Substitutions in a nanobody against a helix-turn-helix transcriptional regulator

The target is a helix-turn-helix transcriptional regulator from Comamonadaceae: MKDVSEQQLAKAVGAAISKARVQCGLTQDQAAEALEIGPEAISRMERGVVVPSLARLVEFAELFKCPVETFFNKATGLTDDNANAIAQHLNKLSRADRQFVLELVEKTCEHLARK

The starting nanobody, numbered sequentially along its chain: QVKLQESGGGLVQPGESLTLSCAVSVRGFIGYDLGWYRQAPGKQREMVASITVPGTTNYLDSVKGRFTVSRDNTKNTVKLQMNSLKPEDTAIYYCNANMTRLGQLSDYWGQGTQVTVSS

Predicted starting complex, target first:
């Protein structure tokens, strides 16, 4: 298991995915069917057991018709404290995993800037 | 393979109703946005009605209040209820299913069904 900060991030992302799915009116089985993955995969990501890949998060956003930022930052989600927590997560990661998270943030910002 | 098959077209009198149905044979149907388009002779194809994955609908202004789109995720169908039909509604009606996945659009069309409203 990763350290507590990574677990907290995974759970926050998973909860946001679950909320968006429910608001869209889809069950976990229906979302799994739409993405052609197993329903256990949806359940694990929503419970924060597995961190979704960048591609998976984009697919959720497209499916649920919501901005990708919904999974990371509600309008008040990233504060100075959250930025510090993310930096601490990055500092503990391997270079490859850190690059993955940075690319996720970059792609999300670029996508939202286009509208 | 993806197949879309429209049915329910025909010849009707002004003011009458028709229901178009489209059977969509695709894996992961629930993940597709669906729509009805029409093309009259000499005109460009235009969107008539759409229904998204969450169930949000959109309509061409000239058909609002007369046409209703719906989807059945258990039967993998999309329907267009067309009430108060007018001669200007005469066209070939096409079923569409589309999905954007990782920014790439998948876009599938039926062969169309003729709707004729006598003048």
């Amino acid at each position: 298991m990763k350290d507590v900060s990574e677990q907290q991030l995974a759970k926050a992302v998973g909860a946001a995915i679950s909320k968006a799915r429910v608001q869209c009116g889809l069950t976990q089985d229906q979302a799994a069917e739409a993405l052609e993955i197993g329903p256990e995969a949806i359940s694990r990501m929503e419970r924060g057991v597995v961190v979704p890949s960048l591609a998976r998060l984009v697919e959720f956003a497209e499916l649920f018709k919501c901005p990708v930022e919904t999974f990371f930052n509600k309008a008040t989600g990233l504060t100075d404290d959250n930025a510090n927590a993310i930096a601490q997560h990055l500092n503990k990661l391997s270079r490859a995993d850190r690059q993955f998270v940075l690319e996720l943030v970059e792609k999300t910002c670029e996508h939202l800037a286009r509208k | 393979q993806v197949k879309l098959q429209e049915s329910g077209g025909g010849l009707v009198q002004p003011g009458e109703s028709l229901t178009l149905s489209c059977a969509v044979s695709v894996r992961g149907f629930i993940g597709y946005d669906l729509g009805w388009y029409r093309q009259a002779p000499g005109k460009q194809r235009e969107m008539v009605a759409s229904i998204t994955v969450p169930g949000t609908t959109n309509y061409l202004d000239s058909v609002k209040g007369r046409f209703t789109v719906s989807r059945d995720n258990t039967k993998n169908t999309v329907k267009l209820q067309m009430n108060s039909l007018k001669p200007e509604d005469t066209a070939i009606y096409y079923c569409n299913a589309n999905m954007t996945r990782l920014g790439q659009l998948s876009d599938y069309w039926g062969q169309g069904t003729q709707v004729t409203v006598s003048s």

All structures and binding effects described here are computed predictions, not measurements.

The first step pairs G28L with G31F in the binder's CDR1. Gly28 only grazes the target's Glu33, Ala34 and Glu36, and Gly31 grazes its Ala34 and Leu63. The modeled pair appears to impair binding severely, and the starting design stays. The variant has no reliable pose from which to read contacts. Two large side chains may not fit where the glycines lie, or the loop may need glycine's flexibility, but neither substitution can be blamed alone.

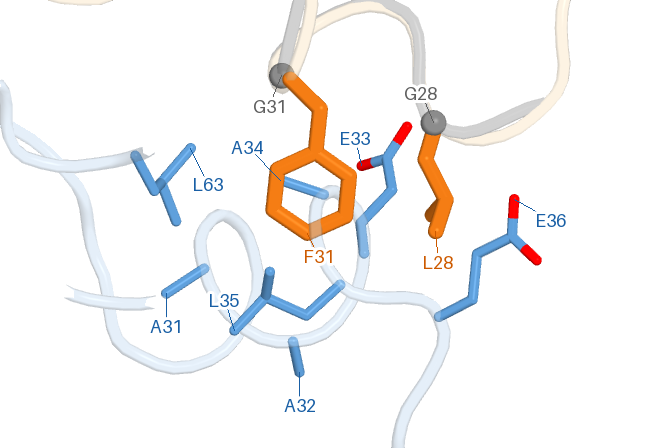
G28L and G31F laid onto the earlier design's pose near the target's Glu33, Ala34, Glu36 and Leu63, with old side chains gray, new ones orange and target residues blue. Only one of the repeated predictions is pictured each time, with dashes for its possible hydrogen bonds; the text follows the consensus of the predictions, so the two can differ.

Next is R101Y in CDR3. Arg101 forms a salt bridge with the target's Glu59, hydrogen bonds to the backbone of Leu35 and packs against both, while lying near the like charge of Arg56. The substitution yields a binder predicted to grip the target far less firmly than the best design so far, and it is dropped. No dependable pose emerges. Tyrosine lacks arginine's charge and flexible reach, which this acidic patch probably requires.

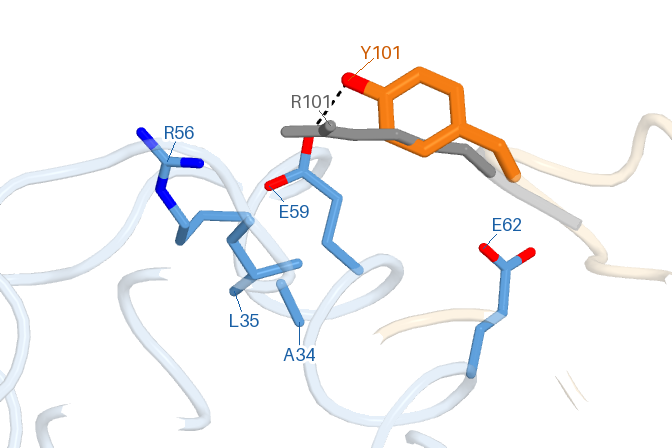
R101Y with the target's Leu35, Arg56, Glu59 and Glu62.

P54E changes a CDR2 proline that rests against the target's Cys24 and Lys65. Its predicted effect is to reduce binding sharply, so Pro54 stays. Again the complex cannot be placed with confidence. Although glutamate might in principle pair with Lys65, the cost of putting a charge against Cys24 may be greater.

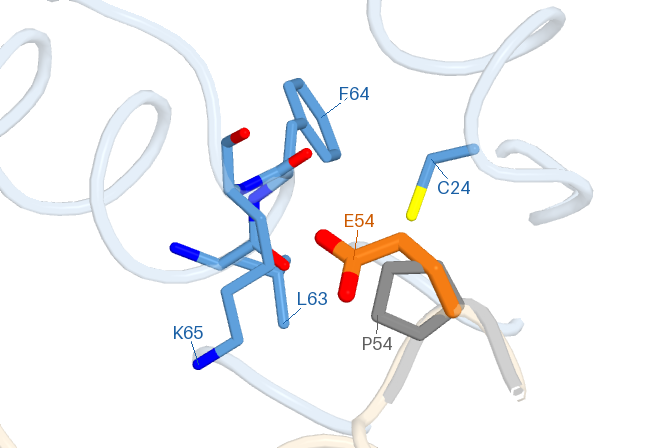
P54E laid onto the earlier design's pose, beside the target's Cys24, Leu63, Phe64 and Lys65.

M99R replaces a CDR3 methionine that just brushes the target's Ala34. Relative to the best design so far, it seems in the model to favor complex formation, and it is carried forward. Arg99 hydrogen bonds to the backbone of Ala34, and the binder's Arg101 gains a salt bridge with Glu36. Ala34 lies near the end of a helix, where backbone carbonyls are often free to accept a hydrogen bond that arginine can donate and methionine cannot. Added positive charge probably also suits this glutamate-rich surface.

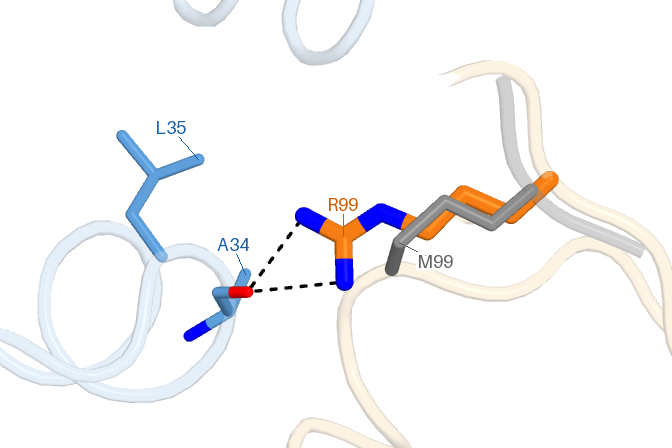
M99R with the target's Ala34 and Leu35.

The following step is T100I, at a CDR3 threonine in only faint contact with the target's Glu62. As modeled, it appears to leave binding about the same, and it is not kept. Ile100 does pack against Glu62, but a hydrocarbon side chain probably gains little from leaning on an exposed, charged residue.

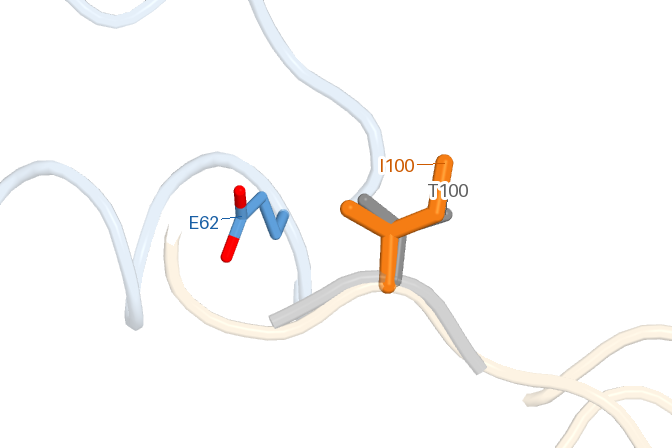
T100I with the target's Glu62.

G28S alters the CDR1 glycine that now skims the target's Glu33 and Ala34. It yields a binder expected to hold the target about as firmly as the best design so far, which remains in place. Ser28 hydrogen bonds to the backbone of Glu33 and to Glu36, which it also packs against, and the binder's Val53 picks up contact with Leu63. The new hydrogen bonds may merely replace ones these groups would make with water.

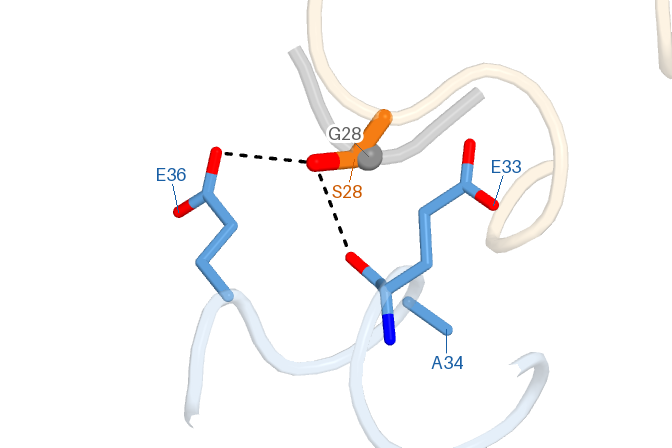
G28S with the target's Glu33, Ala34 and Glu36.

L102F changes a CDR3 leucine that packs against Ala55, Val58 and Glu59 on a target helix, while its backbone hydrogen bonds to Glu62. The computed effect is to reduce binding, and Leu102 is retained. Phe102 keeps those contacts, but neighboring Arg101 loses its hydrogen bond and packing with Leu35 and moves away from Arg56. The larger ring plausibly fits only by shifting the loop at the arginine's expense.

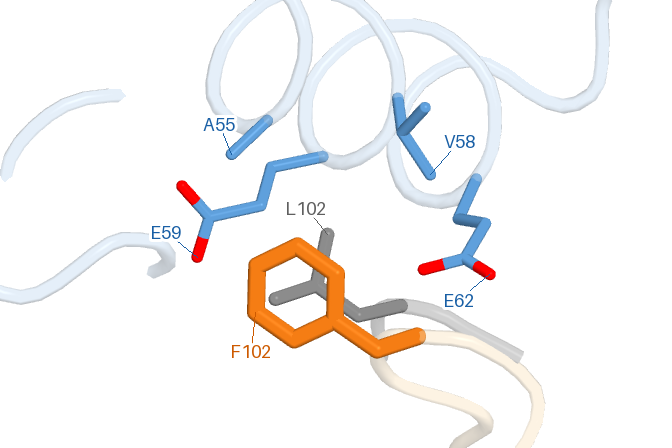
L102F with the target's Ala55, Val58, Glu59 and Glu62.

In P54L, the CDR2 proline being replaced now packs only against the target's Cys24. Relative to the best design so far, the substitution is predicted to leave complex formation essentially unaffected, and it is set aside. Leu54 touches Cys24 and also Lys65. This suggests that the proline ring is not essential and that a moderately sized aliphatic side chain serves equally well.

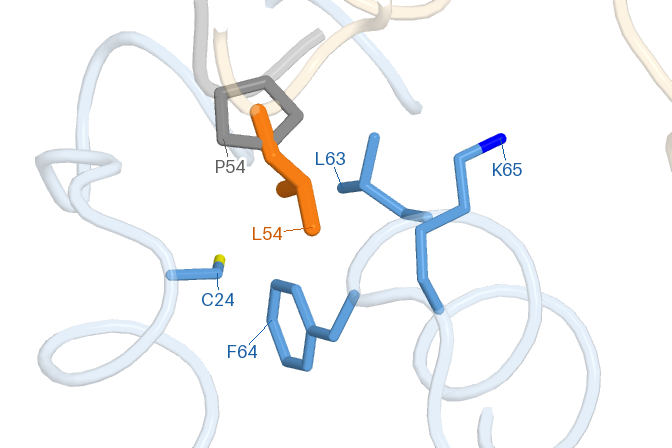
P54L with the target's Cys24, Leu63, Phe64 and Lys65.

L102H returns to the leucine lying on the target's Ala55, Val58 and Glu59. The modeled variant appears to bind less well, and it is not adopted. His102 adds a hydrogen bond to Glu59 and keeps the backbone bond to Glu62, but it no longer packs against Val58. The polar gain apparently does not repay the lost hydrophobic contact, and with phenylalanine's result this suggests the site prefers leucine's shape to a flat ring.

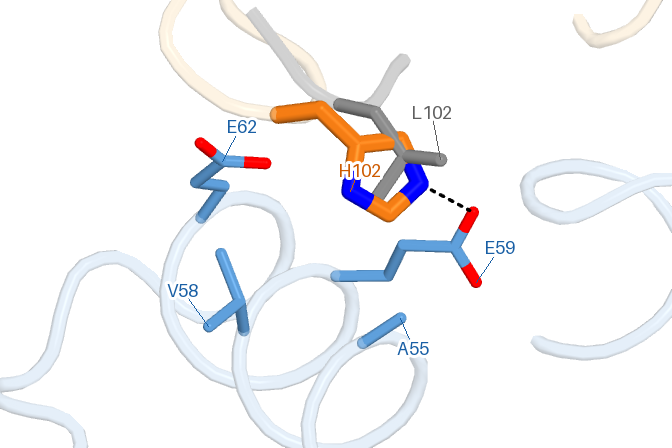
L102H with the target's Ala55, Val58, Glu59 and Glu62.

D33S replaces the binder's Asp33, a CDR1 residue that forms a salt bridge with the target's Lys65. It yields a binder predicted to hold the target less firmly than the best design so far, so the aspartate stays. Ser33 makes no stable contact with the target. Shorter in reach and uncharged, it cannot replace the ion pair, which likely explains the loss.

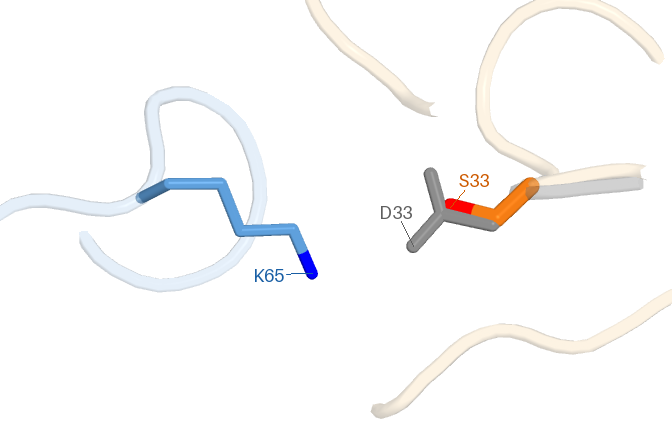
D33S with the target's Lys65.

G28A adds a methyl group to the CDR1 glycine that lightly touches the target's Glu33 and Ala34. Its predicted effect is to improve binding, and it joins M99R in the best design so far. Ala28 packs against Ala34 and Glu36, and the binder's Val53 gains contact with Leu63. Serine brought that same Val53 contact without benefit, so the likelier explanation is that a methyl fills a small gap with no hydroxyl to strip of water.

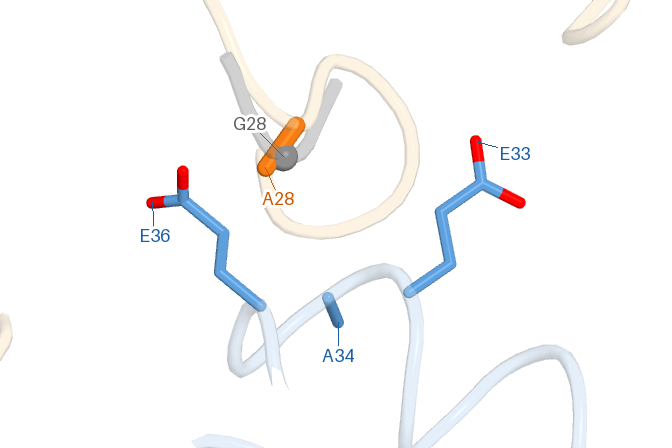
G28A with the target's Glu33, Ala34 and Glu36.

I30K changes a CDR1 isoleucine that lies across the target's Gln30, Glu33 and Ala34. Relative to the best design so far, it seems in the model to disfavor complex formation strongly, and it is discarded. Lys30 packs against Glu33 and forms a salt bridge with it, but leaves Gln30 and Ala34. Elsewhere in the binder, Ala28 loses Ala34 and Val53 loses Leu26, although Thr100 now packs against Glu62. The branched, nonpolar isoleucine probably seats this part of the interface in a way that an exposed salt bridge cannot.

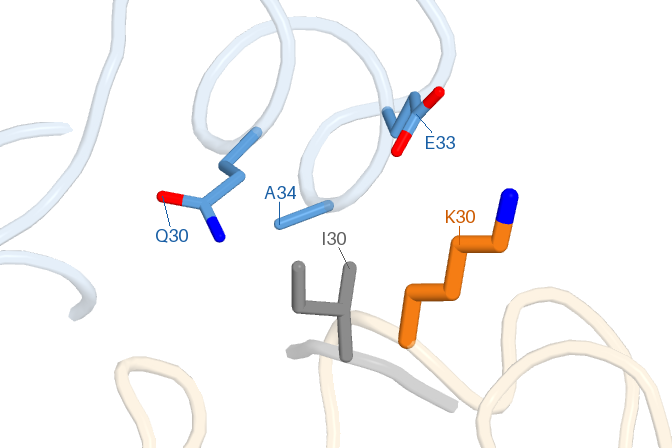
I30K with the target's Gln30, Glu33 and Ala34.

Another step combines R99I and L102M in CDR3. Arg99 hydrogen bonds to the backbone of the target's Ala34, and Leu102 sits on Ala55, Val58 and Glu59. The modeled combination appears to impair binding, and neither substitution is kept. Ile99 has no lasting target contact, while Met102 keeps Ala55, Val58 and the backbone bond to Glu62 but loses Glu59. The binder's Arg101 also lets go of Leu35, while Pro54 gains contact with Lys65. Losing the hydrogen bond at position 99 and disturbing the fit at 102 could each contribute, and their shares cannot be separated.

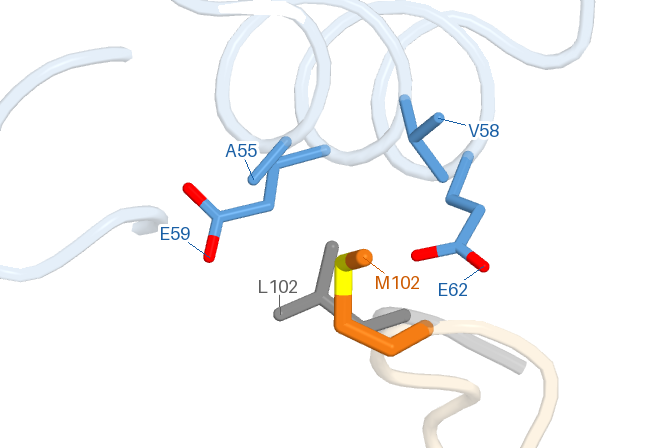
L102M with the target's Ala55, Val58, Glu59 and Glu62.

T52K in CDR2 is tried together with G103L in CDR3. Thr52 has no consistent contact with the target, and the backbone of Gly103 hydrogen bonds to the target's Glu62. The pair yields a binder predicted to grip more firmly than the best design so far, and both substitutions are carried forward. Lys52 likewise makes no consistent contact, and Leu103 keeps the backbone bond. The binder's Thr100 now packs against Glu62, while Val53 loses Leu63. These contacts do not readily explain the gain. Longer-range attraction from the lysine or a stiffer CDR3 are possibilities, but neither substitution is tested alone.

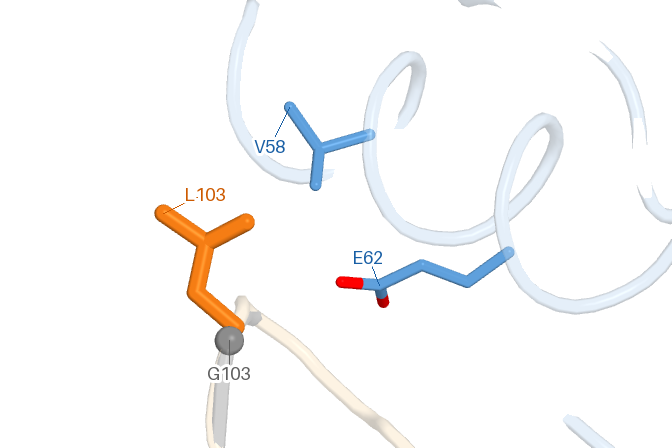
G103L with the target's Val58 and Glu62.

P54Y replaces the CDR2 proline, which by now nestles against the target's Cys24, Gly25 and Leu26. The computed effect is to reduce binding, and Pro54 is retained. Tyr54 touches Cys24 and Lys65 but not Gly25 or Leu26. Since leucine was tolerated in an earlier design, the aromatic side chain may simply be too large to sit close against this target loop.

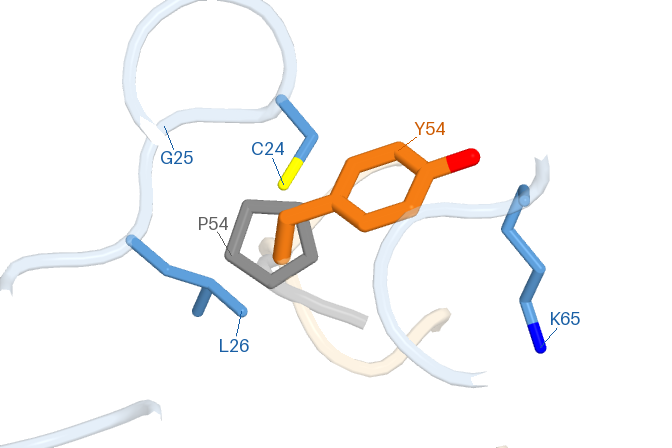
P54Y with the target's Cys24, Gly25, Leu26 and Lys65.

A28M in CDR1 is paired with T100R in CDR3. Ala28 packs against the target's Ala34 and Glu36, and Thr100 against its Glu62. Relative to the best design so far, the pair is predicted to disfavor complex formation strongly, and it is dropped. Met28 and Arg100 touch the same residues as their predecessors, with no salt bridge from the arginine, so the contacts leave the loss unexplained. Crowding at position 28 would agree with the earlier leucine variant, but both of those steps include a second substitution.

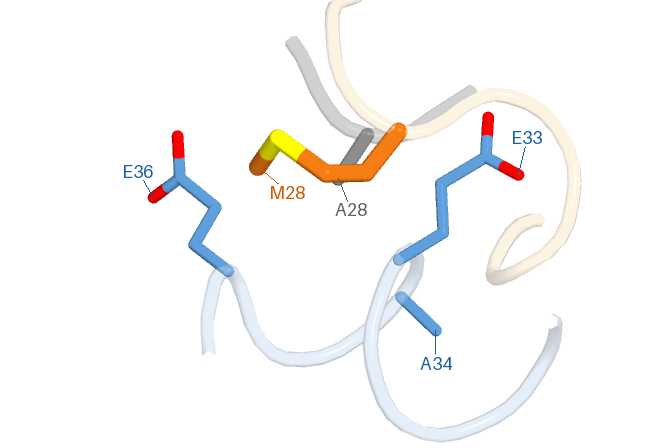
A28M with the target's Glu33, Ala34 and Glu36.

The best design overall carries G28A, T52K, M99R and G103L. It has a confidently modeled interface and is predicted to bind far better than the starting nanobody.

Its sequence is: QVKLQESGGGLVQPGESLTLSCAVSVRAFIGYDLGWYRQAPGKQREMVASIKVPGTTNYLDSVKGRFTVSRDNTKNTVKLQMNSLKPEDTAIYYCNANRTRLLQLSDYWGQGTQVTVSS

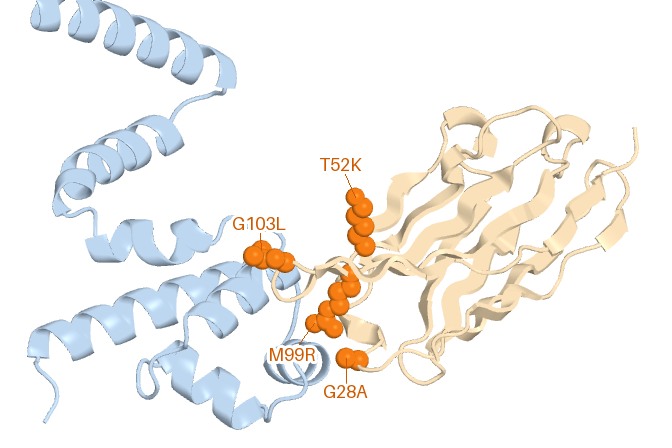
The whole final complex, with the target pale blue, the binder pale orange and the side chains that differ from the start shown as orange spheres.

The predictions favor a binder that meets this acidic surface with well-placed arginines and compact nonpolar side chains. In CDR3, they favor Arg101 reaching the target's Glu36, Glu59 and Leu35 backbone, Arg99 bonding to the Ala34 backbone, and Leu102 on Ala55, Val58 and Glu59, with the backbone at positions 102 and 103 bonded to Glu62. In CDR1, they favor a small alanine at 28, a nonpolar isoleucine at 30 and an aspartate at 33 to pair with the target's Lys65. The binder's Arg27 also pairs with Glu36, though it is never varied. In CDR2, the similarly untested Val53 covers the target's Leu26, and position 54 suits proline or leucine against Cys24. Lys52 and Leu103 are supported only as a pair.

The predictions weigh against rings at binder position 102, tyrosine at 101, glutamate or tyrosine at 54, lysine at 30 and loss of the charge at 33. Less certainly, they discourage bulk at 28 and 31. Across these steps, a new hydrogen bond or salt bridge brings no predicted benefit when it comes at the cost of close nonpolar packing.